How does a helical protein grip a surface that is partly greasy and partly polar? That is the problem posed by our target, a bacterial cupin domain-containing protein. At this site, largely hydrophobic strands lie beside loops that offer proline rings, polar side chains and exposed backbone. Every structure and binding outcome we discuss is computed, not measured.

Here is the target: MKITRFSTTSEGVSRFSEVEIPTLNERKDAEGHVLRLSNAYASPSVLFAELPEGMSQDWHNAPARQIVVVLSGTLEVEVADKQTLRWGPGGAFLADDVTGKGHLTRSIGGPVRVMFAPLPPNFDITKWM

And here is our starting minibinder, 70 residues long: SKYERELLEMYDEAHSIMFDVLSRQKKISIKELKEKLEEMKKLGDKFPEEGEDYYNALKNILERKEEAEQ

Here is the predicted structure of the unmutated complex.
């Protein structure tokens, strides 16, 4: 399962990249449909937020290495060099720029409902690379 | 357990501080932001690994605001 990550480069700026969550645990249901599961990951704190229409956060860092899932609306993130990505409902990404310049965040065209799920402090990101 | 409850309380308060600052980022005073940073630091005293990135994120907002107002 591939998702976008944004993280801090050696230049101190945020850039987009791709990570892969391994789904190596396959299970078949009674009808032969295949389920592919990741390992379970602990999240110390799951948070849901409603971000208002027209929200525009100035430069800031991820306050934790965290999975973000868009539940409704459209969320935009801007990193270095004006590069931007948007996620609609069902979009997920890894916010990982805990140092450096950080990123900008915007609600596009209306309010956004999101879930934040921090990964453990000792999470091994190399397992997703 | 008591440990797990205290950790969840730390996260709840840290998120509250972070979202309050982000929602008022253009309007919040340097004095108030320093107060919020001190509150964030105290939250991390018992949970240094979990609190460090929250503190640093808020500190970077303060530093940017100080530069912009000089």
């Amino acid at each position: 399962m591939k998702i976008t990550r944004f993280s801090t480069t050696s230049e101190g700026v945020s850039r987009f990249s791709e990570v892969e969550i391994p789904t190596l645990n396959e299970r078949k249901d009674a009808e032969g449909h295949v389920l592919r599961l990741s390992n379970a990951y602990a999240s110390p704190s799951v948070l849901f937020a409603e971000l208002p229409e027209g929200m525009s956060q100035d430069w800031h860092n991820a306050p934790a290495r965290q999975i973000v899932v868009v539940l409704s609306g459209t969320l935009e993130v801007e990193v270095a060099d004006k590069q931007t990505l948007r996620w609609g409902p069902g979009g997920a990404f890894l916010a990982d720029d805990v140092t450096g310049k950080g990123h900008l965040t915007r609600s596009i065209g209306g309010p956004v409902r999101v879930m934040f799920a921090p990964l453990p402090p000792n999470f091994d990101i190399t397992k997703w690379m | 357990s008591k440990y797990e409850r205290e950790l969840l309380e730390m996260y709840d308060e840290a998120h509250s501080i972070m979202f309050d600052v982000l929602s008022r980022q253009k309007k919040i005073s340097i004095k108030e932001l320093k107060e919020k940073l001190e509150e964030m630091k105290k939250l991390g005293d018992k949970f240094p690994e979990e609190g460090e990135d929250y503190y640093n994120a808020l500190k970077n907002i303060l530093e940017r605001k100080e530069e912009a107002e000089q």

The binder meets the target with helices 1 and 3. At each step we make one edit to the reference, the best design so far, and compare the two. The starting design is our first reference.

## Step 1: Q25R

With Q25R in place, predicted binding is far weaker than for the reference. Q25, on binder helix 1, hydrogen-bonds to the backbone of target D58 and W59. The variant cannot be placed reliably, but we can infer that arginine is too long to reproduce those bonds.

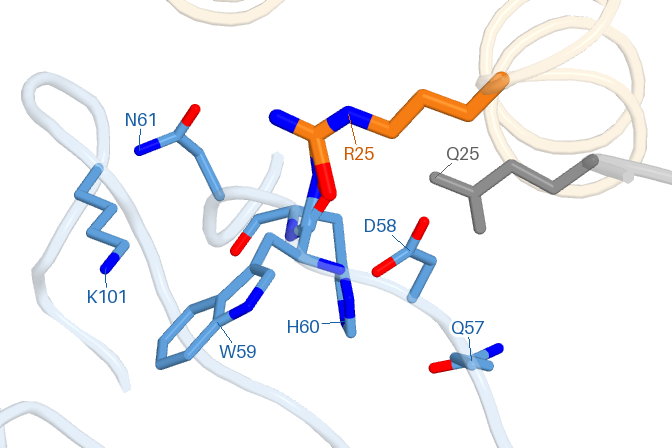
Q25R near target D58 and W59, with the old side chain gray, the new one orange and target residues blue. Throughout, dashed lines are the polar contacts of just the one model drawn; a bond that most other predictions lack is treated as absent in the text.

## Step 2: A57T

For A57T, the affinity prediction is sharply down. A57, on binder helix 3, rests against target P63. No dependable complex emerges with threonine, perhaps because a branched side chain needs more room than the proline leaves.

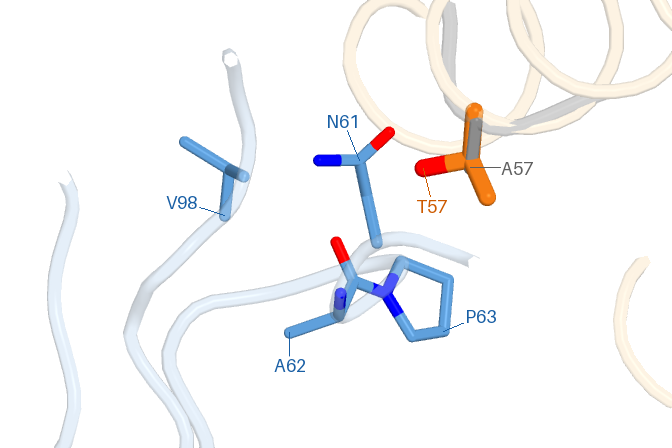
A57T laid onto the earlier pose, beside target A62 and P63.

## Step 3: R64I

The R64I variant is predicted to be a much weaker binder than the reference. R64, on helix 3, lies against target W59 and K101 and hydrogen-bonds to the K101 backbone. Isoleucine has neither that reach nor a side-chain donor, which may explain why the variant finds no clear binding position.

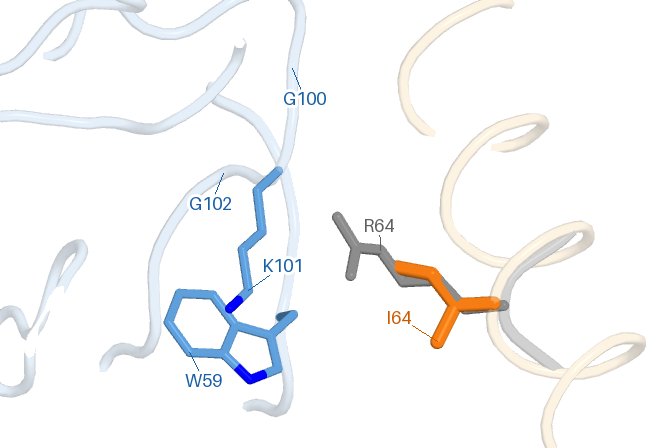
R64I laid onto the earlier pose, with target W59 and K101.

## Step 4: F19K

With F19K, the computed affinity falls steeply. F19, on helix 1, covers the target's strand residues L47 and F116. The variant's placement is uncertain, but trading a ring for a charge on this greasy patch is probably costly.

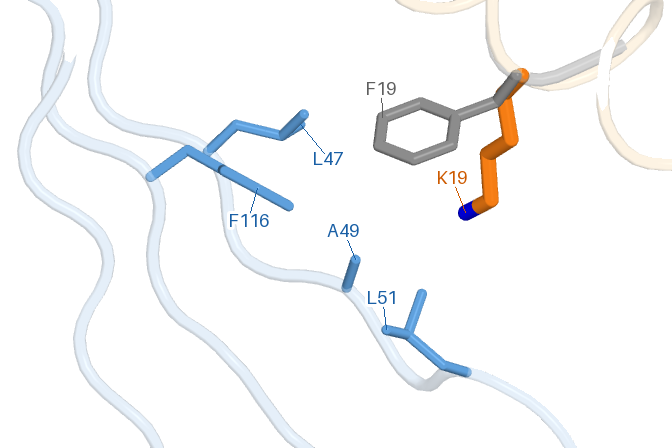
F19K superimposed on the earlier pose, near target L47 and F116.

## Step 5: N60M

When we model N60M, the complex is greatly destabilized. N60, on helix 3, hydrogen-bonds to target N61. We have no trustworthy geometry for methionine, which is presumably a poor substitute for an amide in that pairing.

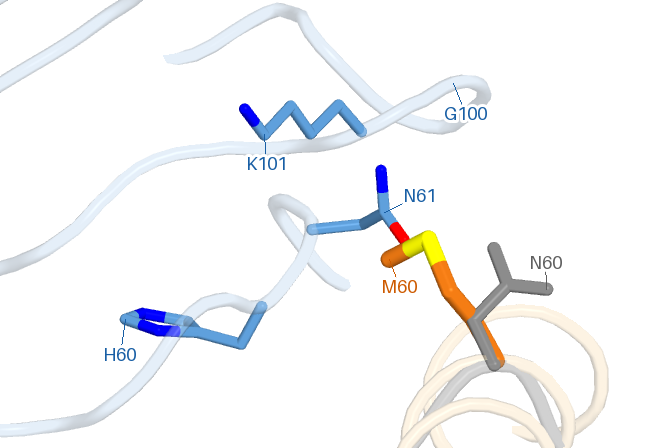
N60M superimposed on the earlier pose, near target H60 and N61.

## Step 6: D53V

With D53V in place, binding is expected to be far weaker. D53, on helix 3, touches target V98, so valine might seem a natural partner, yet the variant has no settled fit. Branching close to the backbone may be awkward here, or the position may need polarity.

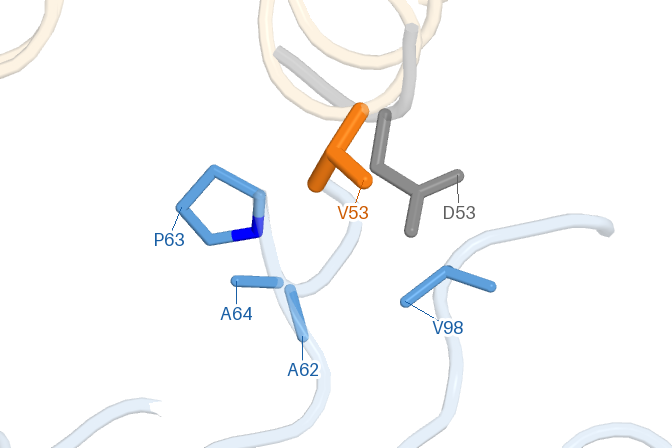
D53V laid onto the earlier pose, with target P63, A64 and V98.

## Step 7: H15Y

For H15Y, the affinity prediction is sharply up. H15, on helix 1, leans on target L47. Tyrosine keeps that contact and adds a hydrogen bond to target Q66, suggesting that its greater length lets it serve both a greasy and a polar neighbor.

The surroundings adjust too. Binder Y11, E49 and Y54 gain contacts with target P118, P121 and A64, respectively, while binder F19 leaves target L47 and binder R64 loses its packing against target K101. We carry H15Y forward in the new reference.

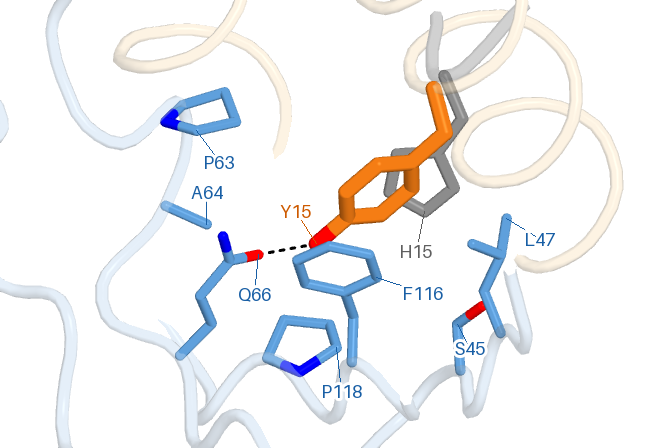
H15Y among target L47, Q66, F116 and P118.

## Step 8: Y11F

The Y11F variant is a far weaker binder in the prediction. Y11, on helix 1, touches target P44, S45 and P118. Phenylalanine keeps P44 and S45 but loses P118, and binder E49 parts from target P121. No hydrogen bond is seen for the hydroxyl, so its role may be to extend the packing.

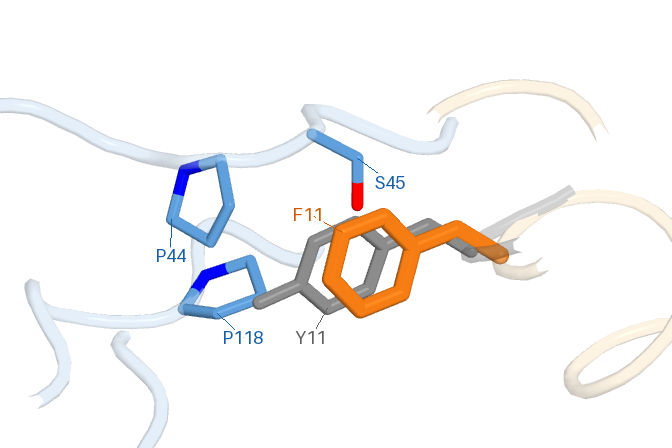
Y11F beside target P44, S45 and P118.

## Step 9: D53M

With D53M, predicted affinity drops a long way. We cannot tell whether the contact with target V98 survives, since the binder's position is unresolved. Methionine is unbranched, so branching cannot explain both this result and valine's; lost polarity is a likelier common cause.

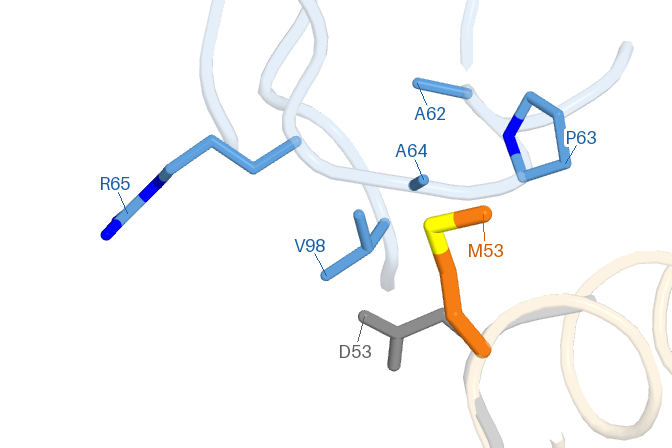
D53M laid onto the earlier pose, near target A64, R65 and V98.

## Step 10: L22Y

When we model L22Y, the complex is strongly destabilized. L22, on helix 1, nestles against target Q57 and H60. Tyrosine yields no convincing arrangement, possibly because its ring crowds this loop.

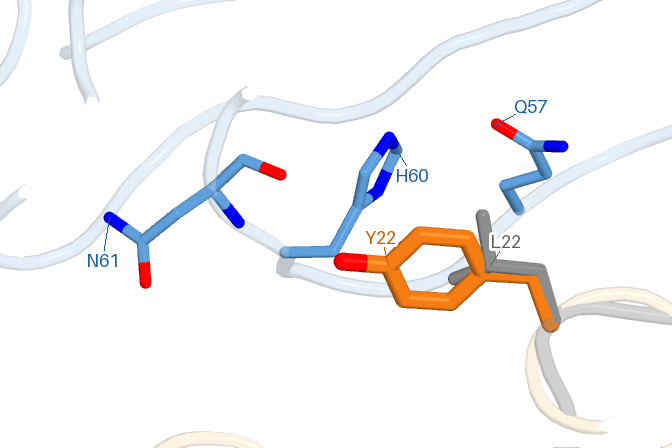
L22Y superimposed on the earlier pose, with target Q57 and H60.

## Step 11: E49P

With E49P in place, computed binding is far weaker than for the reference. Both glutamate and proline touch target P121, so the contacts do not explain it. Proline's constrained backbone may disturb helix 3, where this residue sits.

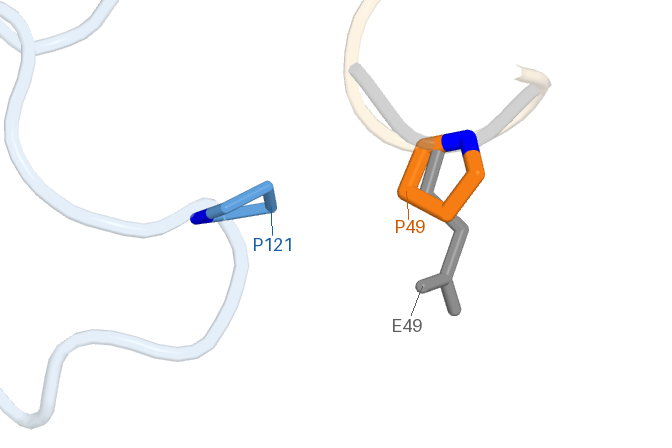
E49P beside target P121.

## Step 12: Q25K

For Q25K, expected affinity is well down, by a large margin. Glutamine's bonds to the backbone of target D58 and W59 give way to an ill-defined complex. Like arginine, lysine is long, charged and unable to accept a hydrogen bond, any of which could matter.

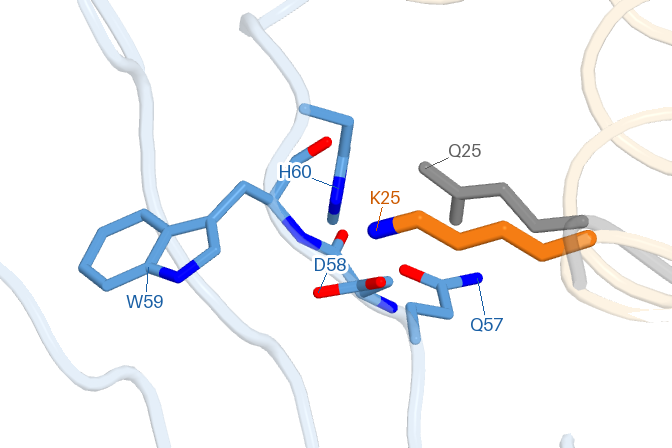
Q25K laid onto the earlier pose, near target D58 and W59.

## Step 13: F19W

The F19W variant is predicted to bind much more weakly. In the reference, binder F19 rests on target F116. Tryptophan is also aromatic, but the variant cannot be positioned with any certainty, which suggests that its double ring is too bulky.

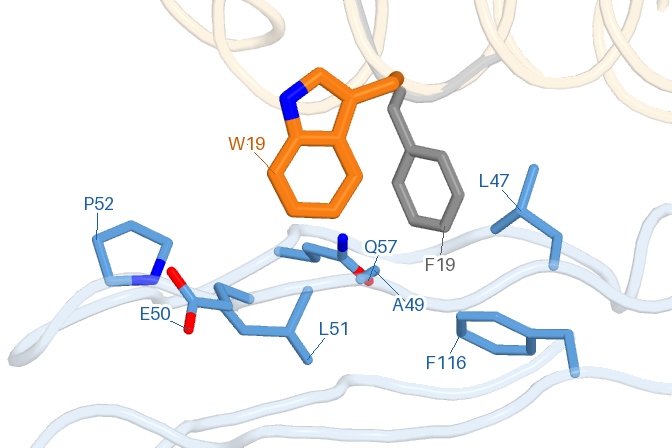
F19W superimposed on the earlier pose, among target L47, L51 and F116.

## Step 14: D53N

With D53N, predicted affinity stays about where it was. Asparagine touches target V98 just as aspartate does. Taken with valine and methionine, this suggests that a small polar side chain matters and its charge does not. The reference keeps D53.

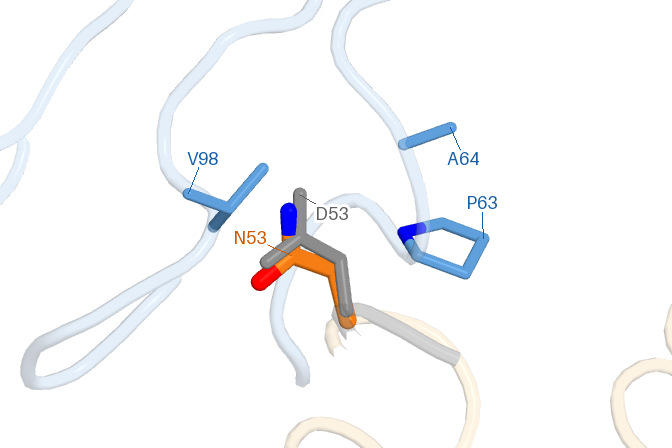
D53N with target P63, A64 and V98.

## Step 15: L22V

When we model L22V, the complex is greatly destabilized. Valine meets target N61 and P63 in place of Q57 and H60, and binder Q25 loses both its packing and its hydrogen bond with target D58. Target P118 passes from binder Y11 to Y15, binder F19 regains target L47, and binder R64 bonds to the backbone of target G100. The shorter side chain seems to shift the binder, and the new contacts do not compensate.

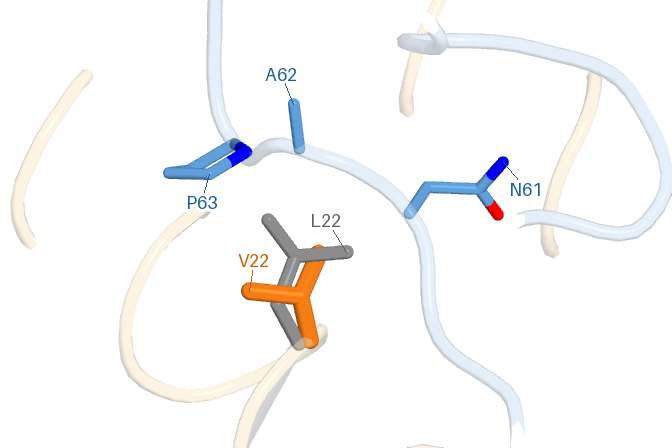
L22V near target N61 and P63, with the old binder laid onto the new pose.

## Step 16: Y15L

With Y15L in place, predicted binding is far weaker. Leucine might suit target L47, but it cannot make tyrosine's hydrogen bond to target Q66. With no reliable structure for the variant, we can only suspect that both ring and hydroxyl are missed.

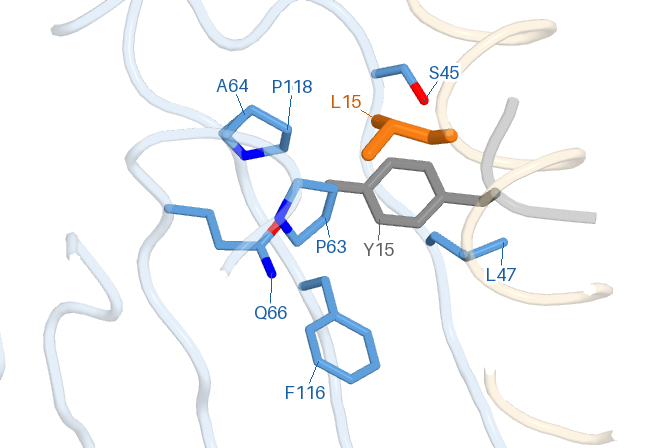
Y15L among target L47, Q66 and P118.

## Step 17: Y54F

For Y54F, the affinity prediction is up. Either ring, on helix 3, lies against target P63 and A64, and the backbone-to-backbone hydrogen bond with P63 remains. Elsewhere, binder L7, Y15 and R64 gain packing against target P44, P118 and K101, respectively. Removing the hydroxyl may let the binder settle more snugly. Y54F joins H15Y in the reference.

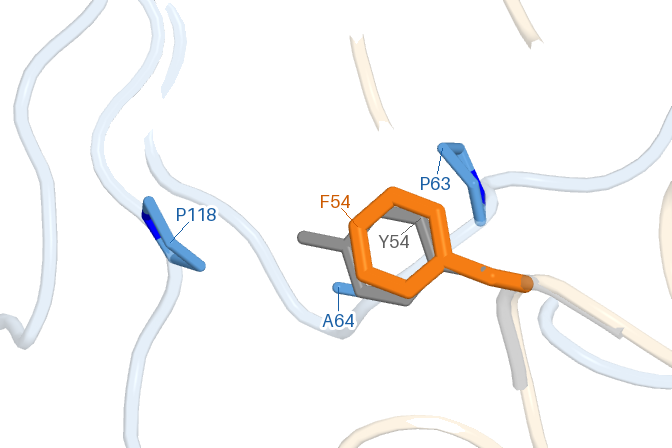
Y54F beside target P63, A64 and P118.

## Step 18: Q25H

The Q25H variant is computed to be a far weaker binder. Histidine keeps the packing and backbone hydrogen bond with target D58 and also touches Q57, but the bond to target W59 is gone. Its ring apparently cannot bridge this loop as glutamine's amide does.

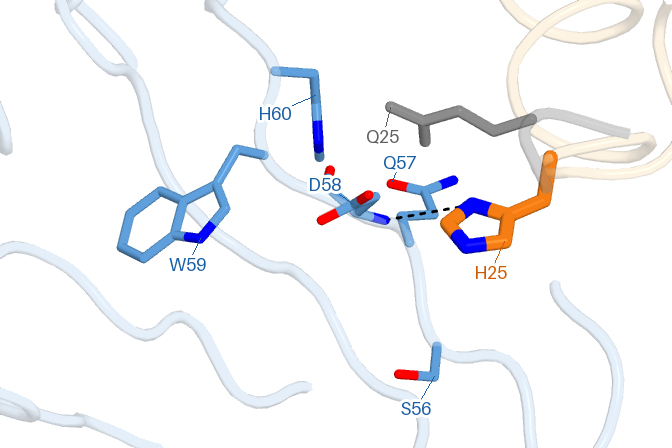
Q25H with target Q57, D58 and W59.

## Step 19: F19Y

With F19Y, predicted affinity falls. Tyrosine retains target F116 and also reaches target A49 and L51, so added contact is no guarantee of improvement. The likely cost is a hydroxyl pushed among nonpolar side chains without a partner.

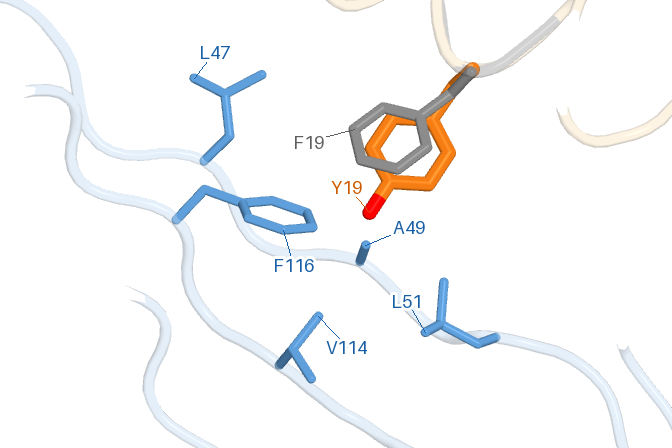
F19Y among target A49, L51 and F116.

## What this target wants

Our best design overall carries H15Y and Y54F, and its predicted binding is far stronger than that of the start.

Here is its sequence: SKYERELLEMYDEAYSIMFDVLSRQKKISIKELKEKLEEMKKLGDKFPEEGEDFYNALKNILERKEEAEQ

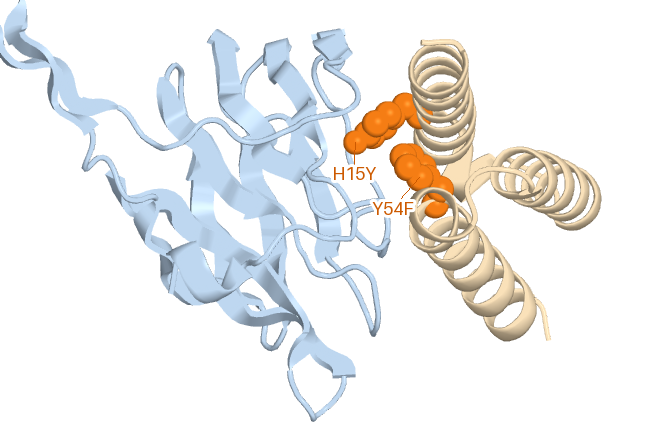
The final complex, with the target pale blue, the binder pale orange, and the H15Y and Y54F side chains as orange spheres.

On binder helix 1, the predictions favor aromatic rings matched to their surroundings. Y11 spans target P44, S45 and P118, Y15 covers target L47 while bonding to Q66, and F19 offers a plain hydrophobic ring to target F116. Further along, they favor leucine at 22 against target Q57 and H60, and glutamine at 25 to bridge the backbone of target D58 and W59.

On helix 3, they favor phenylalanine at 54 and a small alanine at 57 around target P63, with a compact polar residue, aspartate or asparagine, at 53. N60 and R64 supply hydrogen bonds to target N61 and the K101 backbone.

And what do the predictions tell us to avoid? Hydrophobic replacements at binder positions 53, 60 and 64 fare poorly, as does proline at 49. So do charge, bulk or a hydroxyl at 19, a larger or smaller residue at 22, and arginine, lysine or histidine at 25. Above all, judge each hydroxyl by its neighbors: tyrosine is favored at 11 and 15, and phenylalanine at 19 and 54.